Target, an archaeal thioredoxin: MERLTGADFDGTKLSRDGTLAVTFSAKWCPYCRDFMAKFKTAELSVEKAMGDVTDEESALWDDFKLEVVPTLVLFRDGEAVWRRDGARHVGLNGADIDALRAAL

Starting binder, a nanobody (VHH): QVQLQESGGGLEQAGDSLRLSCAASGLIPSTYGSGWFRQAPGKEREFVAYINGYDGSTYYTNSVKGRFTISRDNAKNTVYLQMNSLKPEDTAVYYCARIDPLYRFVRAENYGYWGQGTQVTVSS

Folding the sequences together gives this model.
């Protein structure tokens, strides 16, 4: 799975065509570790990537207004078109992957 | 009914060591992380150290790296801050706090439980 950092974005825009599902994730967050295990193995019709925000100084925190991790974002032709923020005490789970599939 | 109580603050000389304790009572989810913050007079509360509740990994603000160590004793429901090589700039009220690790741990506003604070004063 591809790892993205702030260097891969201009603000919220990704320089690429096509559809990409990105989970913003930090190594210090156990909800991220749990969700990433599910996300990596999920069968999706689109490519998957991890947006790494482990660095508290990453511009991605402010650029995407990330209040929580994990946060799942669908990009279409470089534009963020759909988003699911993690929930308190839960993070993200299989239901959020199902919601992503419904948005494809 | 979650309560956090810091202890161990006091007056020290520059170069001395001090160990702060933070005992918790009440139910805190085991996934919550533990942080130490400090507030000097006229300044905002600033992040000092964090220990992850899940795997025990630690994080520090740059000005304390190599001098301060955060640790925990889960059997005693207590978190510690070992402060070595104290400097006058370390003078502050020190607060312990607990956070849902879904949120950024360096932001004081993200912490849901706080202690009352303990004064640390370091003279030159």
């Amino acid at each position: 799975m591809e790892r993205l950092t702030g260097a891969d974005f201009d603000g919220t825009k990704l320089s690429r065509d096509g559809t990409l599902a990105v989970t913003f994730s930090a190594k210090w967050c156990p909800y991220c570790r749990d969700f990433m295990a599910k996300f990596k193995t999920a069968e999706l019709s689109v490519e998957k990537a991890m947006g790494d925000v482990t660095d508290e100084e990453s511009a991605l925190w402010d650029d995407f207004k990330l209040e929580v991790v994990p946060t799942l974002v669908l990009f279409r032709d470089g534009e963020a078109v759909w988003r699911r923020d993690g929930a308190r005490h839960v993070g993200l789970n299989g239901a959020d992957i199902d919601a992503l599939r419904a948005a494809l | 009914q979650v309560q956090l109580q810091e202890s161990g603050g006091g007056l020290e000389q520059a170069g001395d060591s001090l160990r702060l304790s933070c005992a918790a009572s009440g139910l805190i989810p085991s996934t919550y992380g533990s942080g130490w913050f400090r507030q000097a007079p006229g300044k905002e509360r600033e992040f000092v150290a964090y220990i992850n509740g899940y795997d025990g990994s630690t994080y520090y603000t740059n000005s304390v790296k190599g001098r301060f160590t955060i640790s925990r004793d889960n059997a005693k429901n207590t978190v510690y801050l070992q402060m070595n090589s104290l400097k006058p700039e370390d003078t502050a009220v020190y607060y312990c706090a607990r956070i849902d690790p879904l949120y950024r741990f360096v932001r004081a506003e993200n912490y849901g439980y706080w202690g009352q604070g303990t004064q640390v004063t370091v003279s030159s």

The target site combines helix residues P30, Y31, R33, W61 and D62 with loop residues K27 to C29, E56, L66 to V69 and G86 to H89. The nanobody meets it through three binding loops, CDR1, CDR2 and CDR3. Numbering runs sequentially along each chain, without an antibody scheme.

All structures, and all verdicts on whether a swap helps binding, are computed rather than measured. Each trial is built on and compared with the best design so far, called the baseline.

## Trial 1

Q: Binder Y54, in CDR2, rests against target P30 and R33. What does Y54I do?

A: The design is predicted to bind more weakly, so the baseline stays. Isoleucine keeps P30 but loses R33, while binder R107 gains a salt bridge to target D62. These contacts alone do not establish the cause.

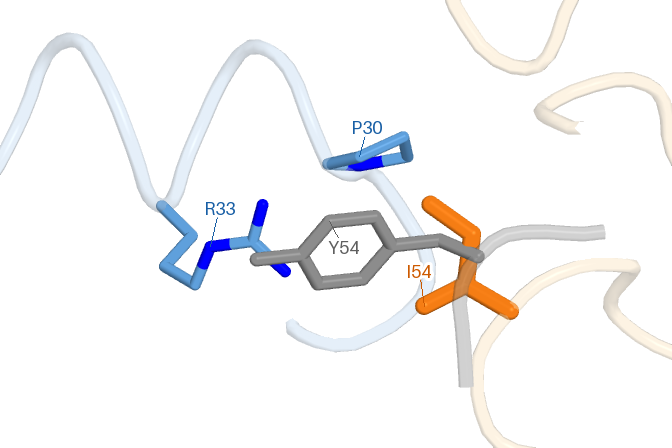
Y54I beside target P30 and R33, with the old side chain gray, the new one orange and target residues blue. Each close-up shows one of several predicted models, with close polar atoms joined by dashes; the text follows the consensus of the predictions, so the two can differ.

## Trial 2

Q: How does Y54V fare, replacing the same ring against target P30 and R33?

A: Predicted binding is about the same, and tyrosine stays. Binder Y32 replaces D100 in hydrogen bonding to the target H89 side chain. Valine also loses R33, so that loss alone cannot explain the isoleucine result.

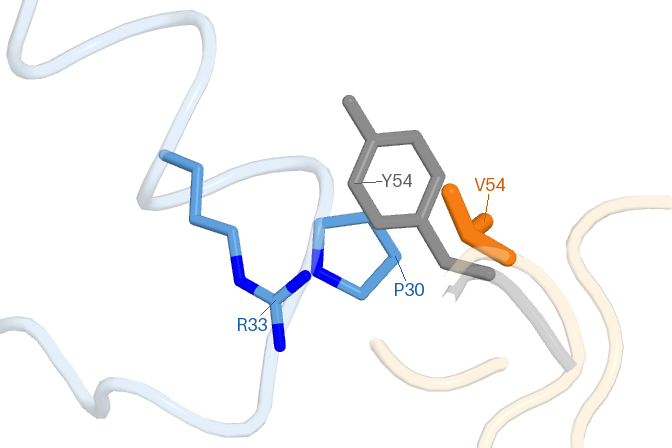
Y54V beside target P30 and R33.

## Trial 3

Q: Binder P101, in CDR3, lies against target P30 and Y31. What follows from P101G?

A: The design is a better predicted binder and becomes the baseline. Glycine only grazes the target, but binder T31 now touches and hydrogen bonds to target Y31. The bond to the target H89 side chain again passes from binder D100 to Y32. A freer backbone may let neighboring residues settle differently.

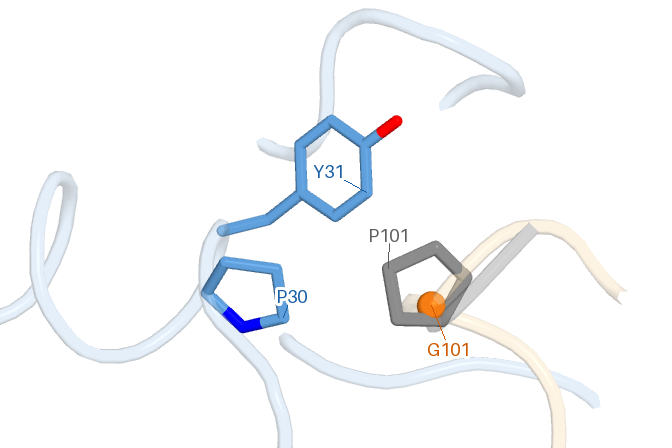
P101G beside target P30 and Y31.

## Trial 4

Q: Binder L102, in CDR3, touches target Y31, V68, A87 and R88 and bonds backbone to backbone with V69. What does L102R do?

A: By the model, the design is far less likely to bind, and leucine stays. No reliable bound arrangement emerges. Perhaps this version of the loop cannot fit a long, charged side chain into a partly nonpolar site.

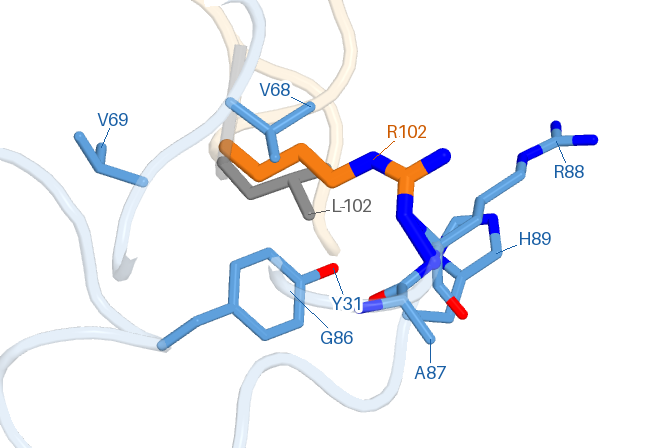
L102R among target Y31, V68, V69 and G86 to H89.

## Trial 5

Q: Binder D100, in CDR3, hydrogen bonds to target Y31 and the H89 backbone. What happens with D100N?

A: Predicted binding is far weaker, and the swap is dropped. The model cannot place the binder with confidence. Asparagine is similar in size but neutral, suggesting that the charge or the paired acceptor oxygens of aspartate matter.

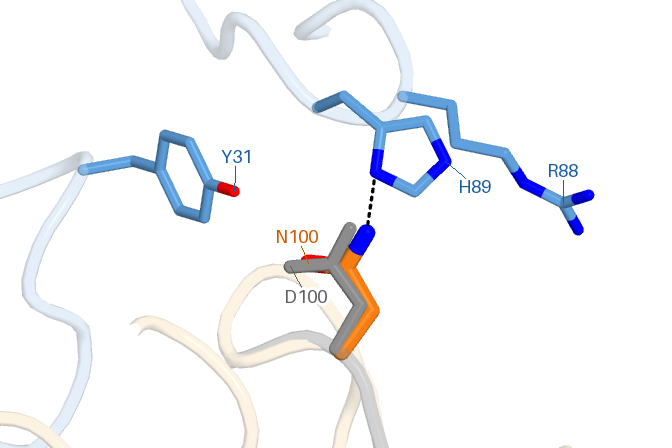
D100N beside target Y31, R88 and H89.

## Trial 6

Q: Binder V106, in CDR3, leans on target E56. How does V106R compare?

A: It is predicted to bind far more tightly and joins P101G in the baseline. The backbones of binder F105 and R106 now hydrogen bond to E56. Binder R104 settles against target W28 and E56 but loses its salt bridges to E56 and D62. Arginine suits an acidic neighborhood, yet it forms no salt bridge here, so the gain may come from a better seated backbone.

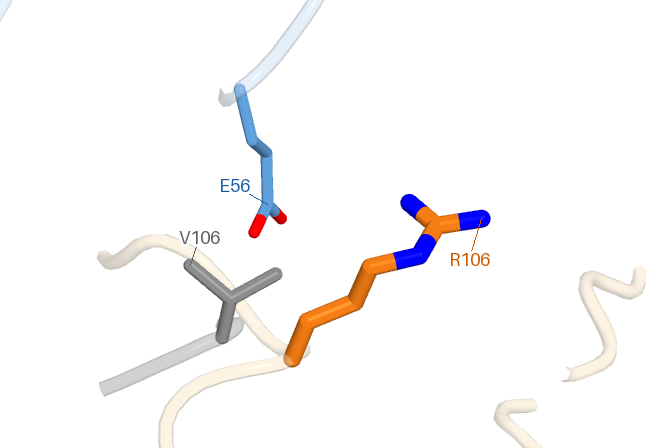
V106R beside target E56.

## Trial 7

Q: Binder L102 now touches target Y31, V68 and R88 and still bonds to V69. What does L102R do on this baseline?

A: It gives a far poorer predicted binder and is set aside. Arginine keeps those contacts, reaches target A87 and bonds to the G86 backbone. Binder R106 gains a salt bridge to target E56, while binder Y103 loses target R88. The contacts do not explain so large a drop.

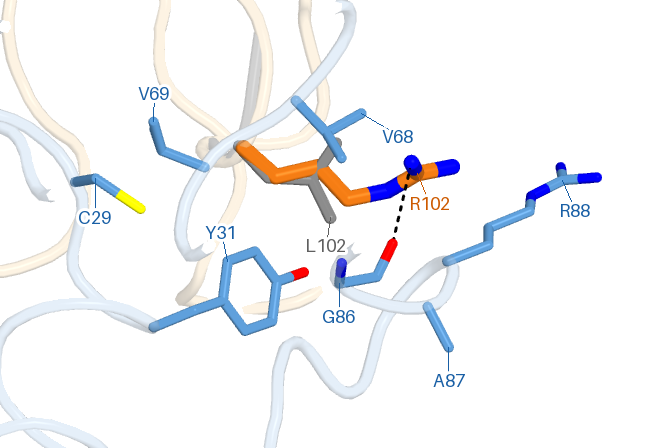
L102R among target Y31, V68, V69 and G86 to R88.

## Trial 8

Q: Binder Y32, in CDR1, lies against target H89 and hydrogen bonds to it and R88. What comes of Y32D?

A: The design is about as likely to bind, by the model, and the baseline stands. Aspartate scarcely reaches H89, but binder D100 gains a hydrogen bond to it, which may compensate.

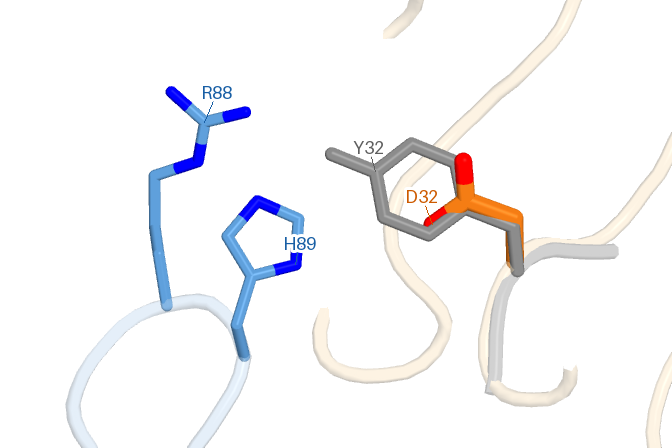
Y32D beside target R88 and H89.

## Trial 9

Q: Binder Y32 bonds to target R88 and H89, and binder Y54 touches target P30 and R33. Binder G101 skims target W28 to Y31, and binder L102 meets target Y31, V68, V69 and R88. What if Y32D, Y54I, G101P and L102R come together?

A: The combination is predicted to bind more tightly and becomes the baseline, retaining R106. Binder D32 forms a salt bridge with target R88. Binder I54 touches target P30 and Y31, and the restored proline touches Y31 too. Binder R102 keeps leucine's contacts and adds target A87 and a bond to the G86 backbone. Elsewhere, binder P29 gains target H89, and binder N52 and D55 gain target P30, while binder T31 loses its hold on target P30 and Y31.

The new arginine sits near the like charge of target R88. Binder D32 may offset that repulsion, or proline may shape the loop to accommodate it, but no single swap can take the credit.

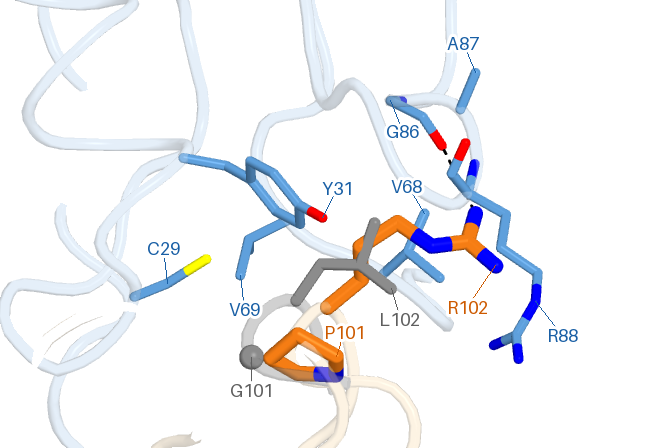
L102R and G101P among target Y31, V68, V69 and G86 to R88.

## Trial 10

Q: Binder R102 touches target Y31, V68, A87 and R88 and bonds to the V69 and G86 backbones. What does R102W do?

A: Binding becomes far less likely, by the model, so arginine stays. No dependable complex is found. The rigid indole may be too broad for a space that takes a flexible chain.

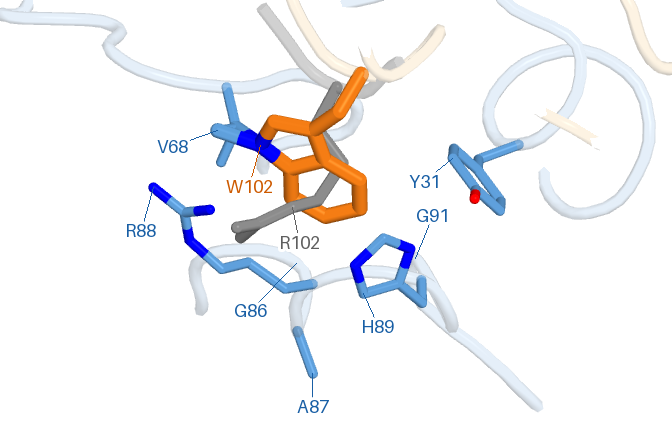
R102W among target Y31, V68 and G86 to H89.

## Trial 11

Q: Binder P29, in CDR1, touches target H89. Binder D55, in CDR2, and D100 and R104, in CDR3, form salt bridges with target R33, R88 and D62, respectively. How do P29W, D55W, D100E and R104E fare together?

A: They make a far poorer predicted binder, and none is kept. The binder's placement is uncertain. Added bulk or a negative charge near target E56 and D62 could be responsible, but the effects cannot be separated.

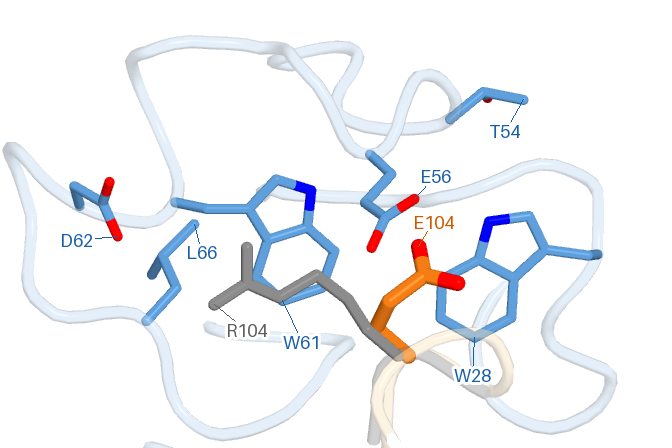
R104E among target W28, E56, W61 and D62.

## Trial 12

Q: Binder N52, in CDR2, touches target P30, and binder R102 reaches target Y31 and G86. Binder R104 meets target W28, E56, W61 and D62, while binder R107 brushes E56. What follows from N52I, R102F, R104F and R107L?

A: The design is predicted to bind far more weakly and is discarded. It finds no convincing position on the target. Losing the arginines' polar bonds is a plausible cause, though no swap is isolated.

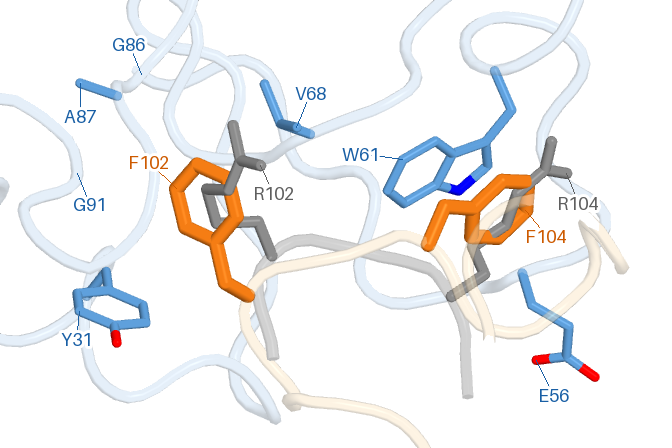
R102F and R104F among target Y31, E56, W61, V68 and G86.

## Trial 13

Q: Binder R102 lies along target A87 and R88 and bonds to the G86 backbone. What about R102Q?

A: The model rates it less likely to bind, and the baseline holds. Glutamine bonds to the target V69 and H89 backbones but gives up G86, A87 and R88. Binder D100 gains bonds to H89, while binder D32 loses its salt bridge. The shorter, neutral chain seems to fill this site less well.

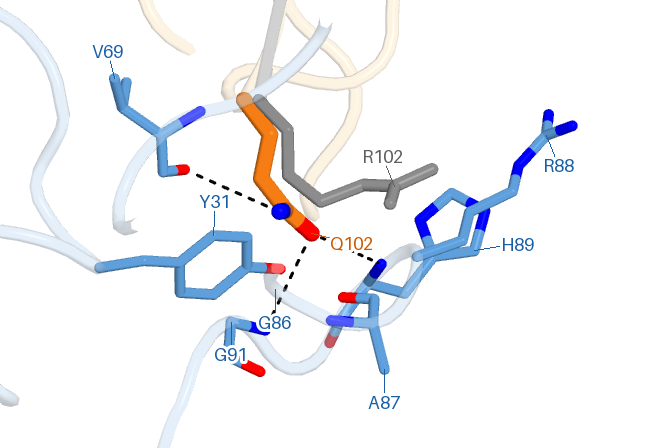
R102Q among target Y31, V69 and G86 to H89.

## Trial 14

Q: Binder R104 rests on target W28, E56 and W61, bonds to the E56 backbone and pairs with D62. What does R104G do?

A: Predicted binding weakens, so arginine remains. Glycine makes only glancing contact with W28 and E56. Binder R107 takes over the D62 salt bridge, which probably cannot make up for the lost packing.

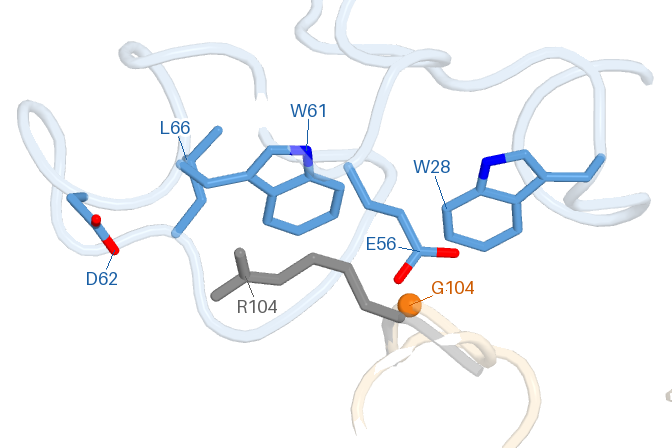
R104G among target W28, E56, W61 and D62.

## Trial 15

Q: Binder R102 spans target Y31, V68 and G86 to R88. How does R102Y compare?

A: It is a far poorer predicted binder and is not kept. There is no trustworthy structure to inspect, but as with tryptophan, a stiff ring may fit badly here.

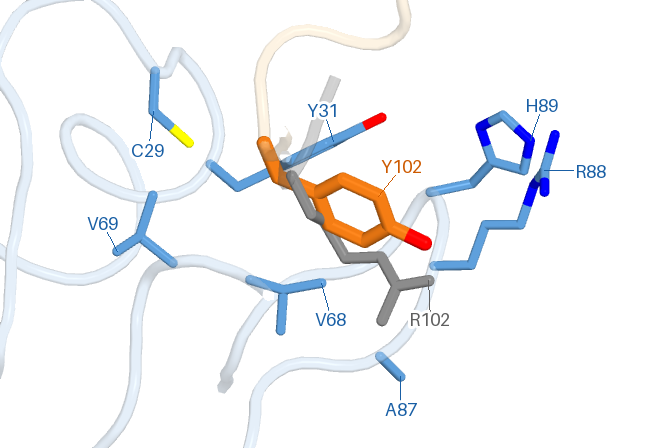
R102Y among target Y31, V68, V69 and A87 to H89.

## Trial 16

Q: Binder T31 grazes target Y31 and H89. Binder P101 and R102 both touch target Y31, and binder R107 brushes target E56. What happens with T31D, P101G, R102Y and R107K?

A: The set is far less likely to bind, by the model, and is dropped. Binder D31 bonds to target Y31 and H89, and binder K107 pairs with target E57. However, binder Y102 keeps only target Y31, and binder D32 loses its salt bridge. R102Y is a likely contributor, given its result alone.

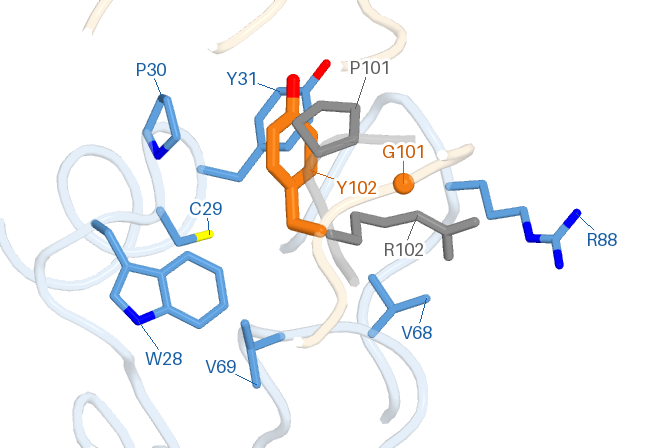
R102Y and P101G among target W28 to Y31, V68, V69 and R88.

## Trial 17

Q: Binder I54 sits against target P30 and Y31. What does I54T do?

A: The design is predicted to bind more weakly, and isoleucine stays. Threonine keeps only P30, which binder D55 no longer touches, although binder N52 gains a bond to the target W28 backbone. A small polar side chain probably covers these rings less well.

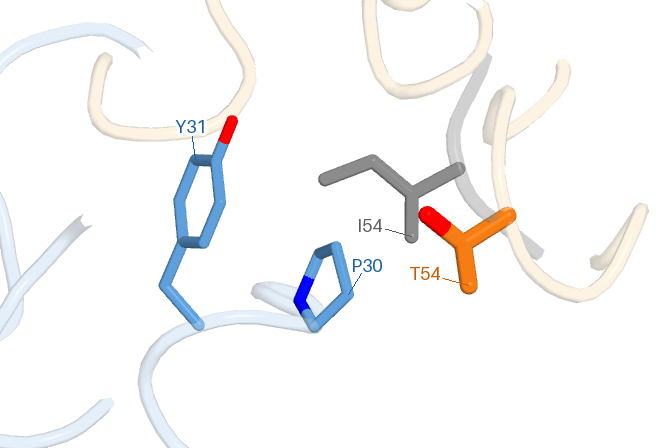
I54T beside target P30 and Y31.

## What the predictions favor

The best design comes from trial 9. It carries Y32D, Y54I, L102R and V106R, has a confidently modelled interface, and is predicted to bind far more tightly than the start.

Its sequence: QVQLQESGGGLEQAGDSLRLSCAASGLIPSTDGSGWFRQAPGKEREFVAYINGIDGSTYYTNSVKGRFTISRDNAKNTVYLQMNSLKPEDTAVYYCARIDPRYRFRRAENYGYWGQGTQVTVSS

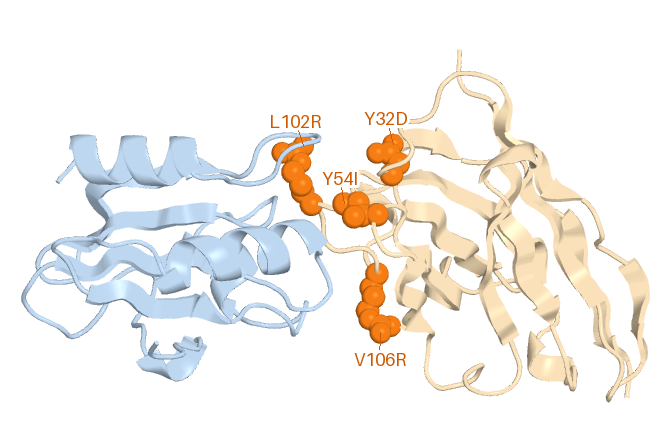
The final complex, with the target pale blue, the binder pale orange and side chains that differ from the start as orange spheres.

The predictions favor an interface carried by CDR3. Binder position 102 bonds to the target V69 backbone and suits a flexible, nonaromatic side chain. Arginine is favored there only in the design that also has D32, I54 and P101, and leucine does far better in the earlier ones. Binder R104 supplies length and positive charge across target W28, W61 and D62, while R106 is favored beside target E56, where the binder backbone forms hydrogen bonds.

Around that core, the favored design sets acidic binder D32 and D100 against target R88, and a nonpolar side chain at 54 against target P30 and Y31. The predictions argue against aromatic rings or glutamine at 102, asparagine at 100, glycine at 104 and threonine at 54. They also caution against judging a swap apart from its neighbors, or by its added contacts alone.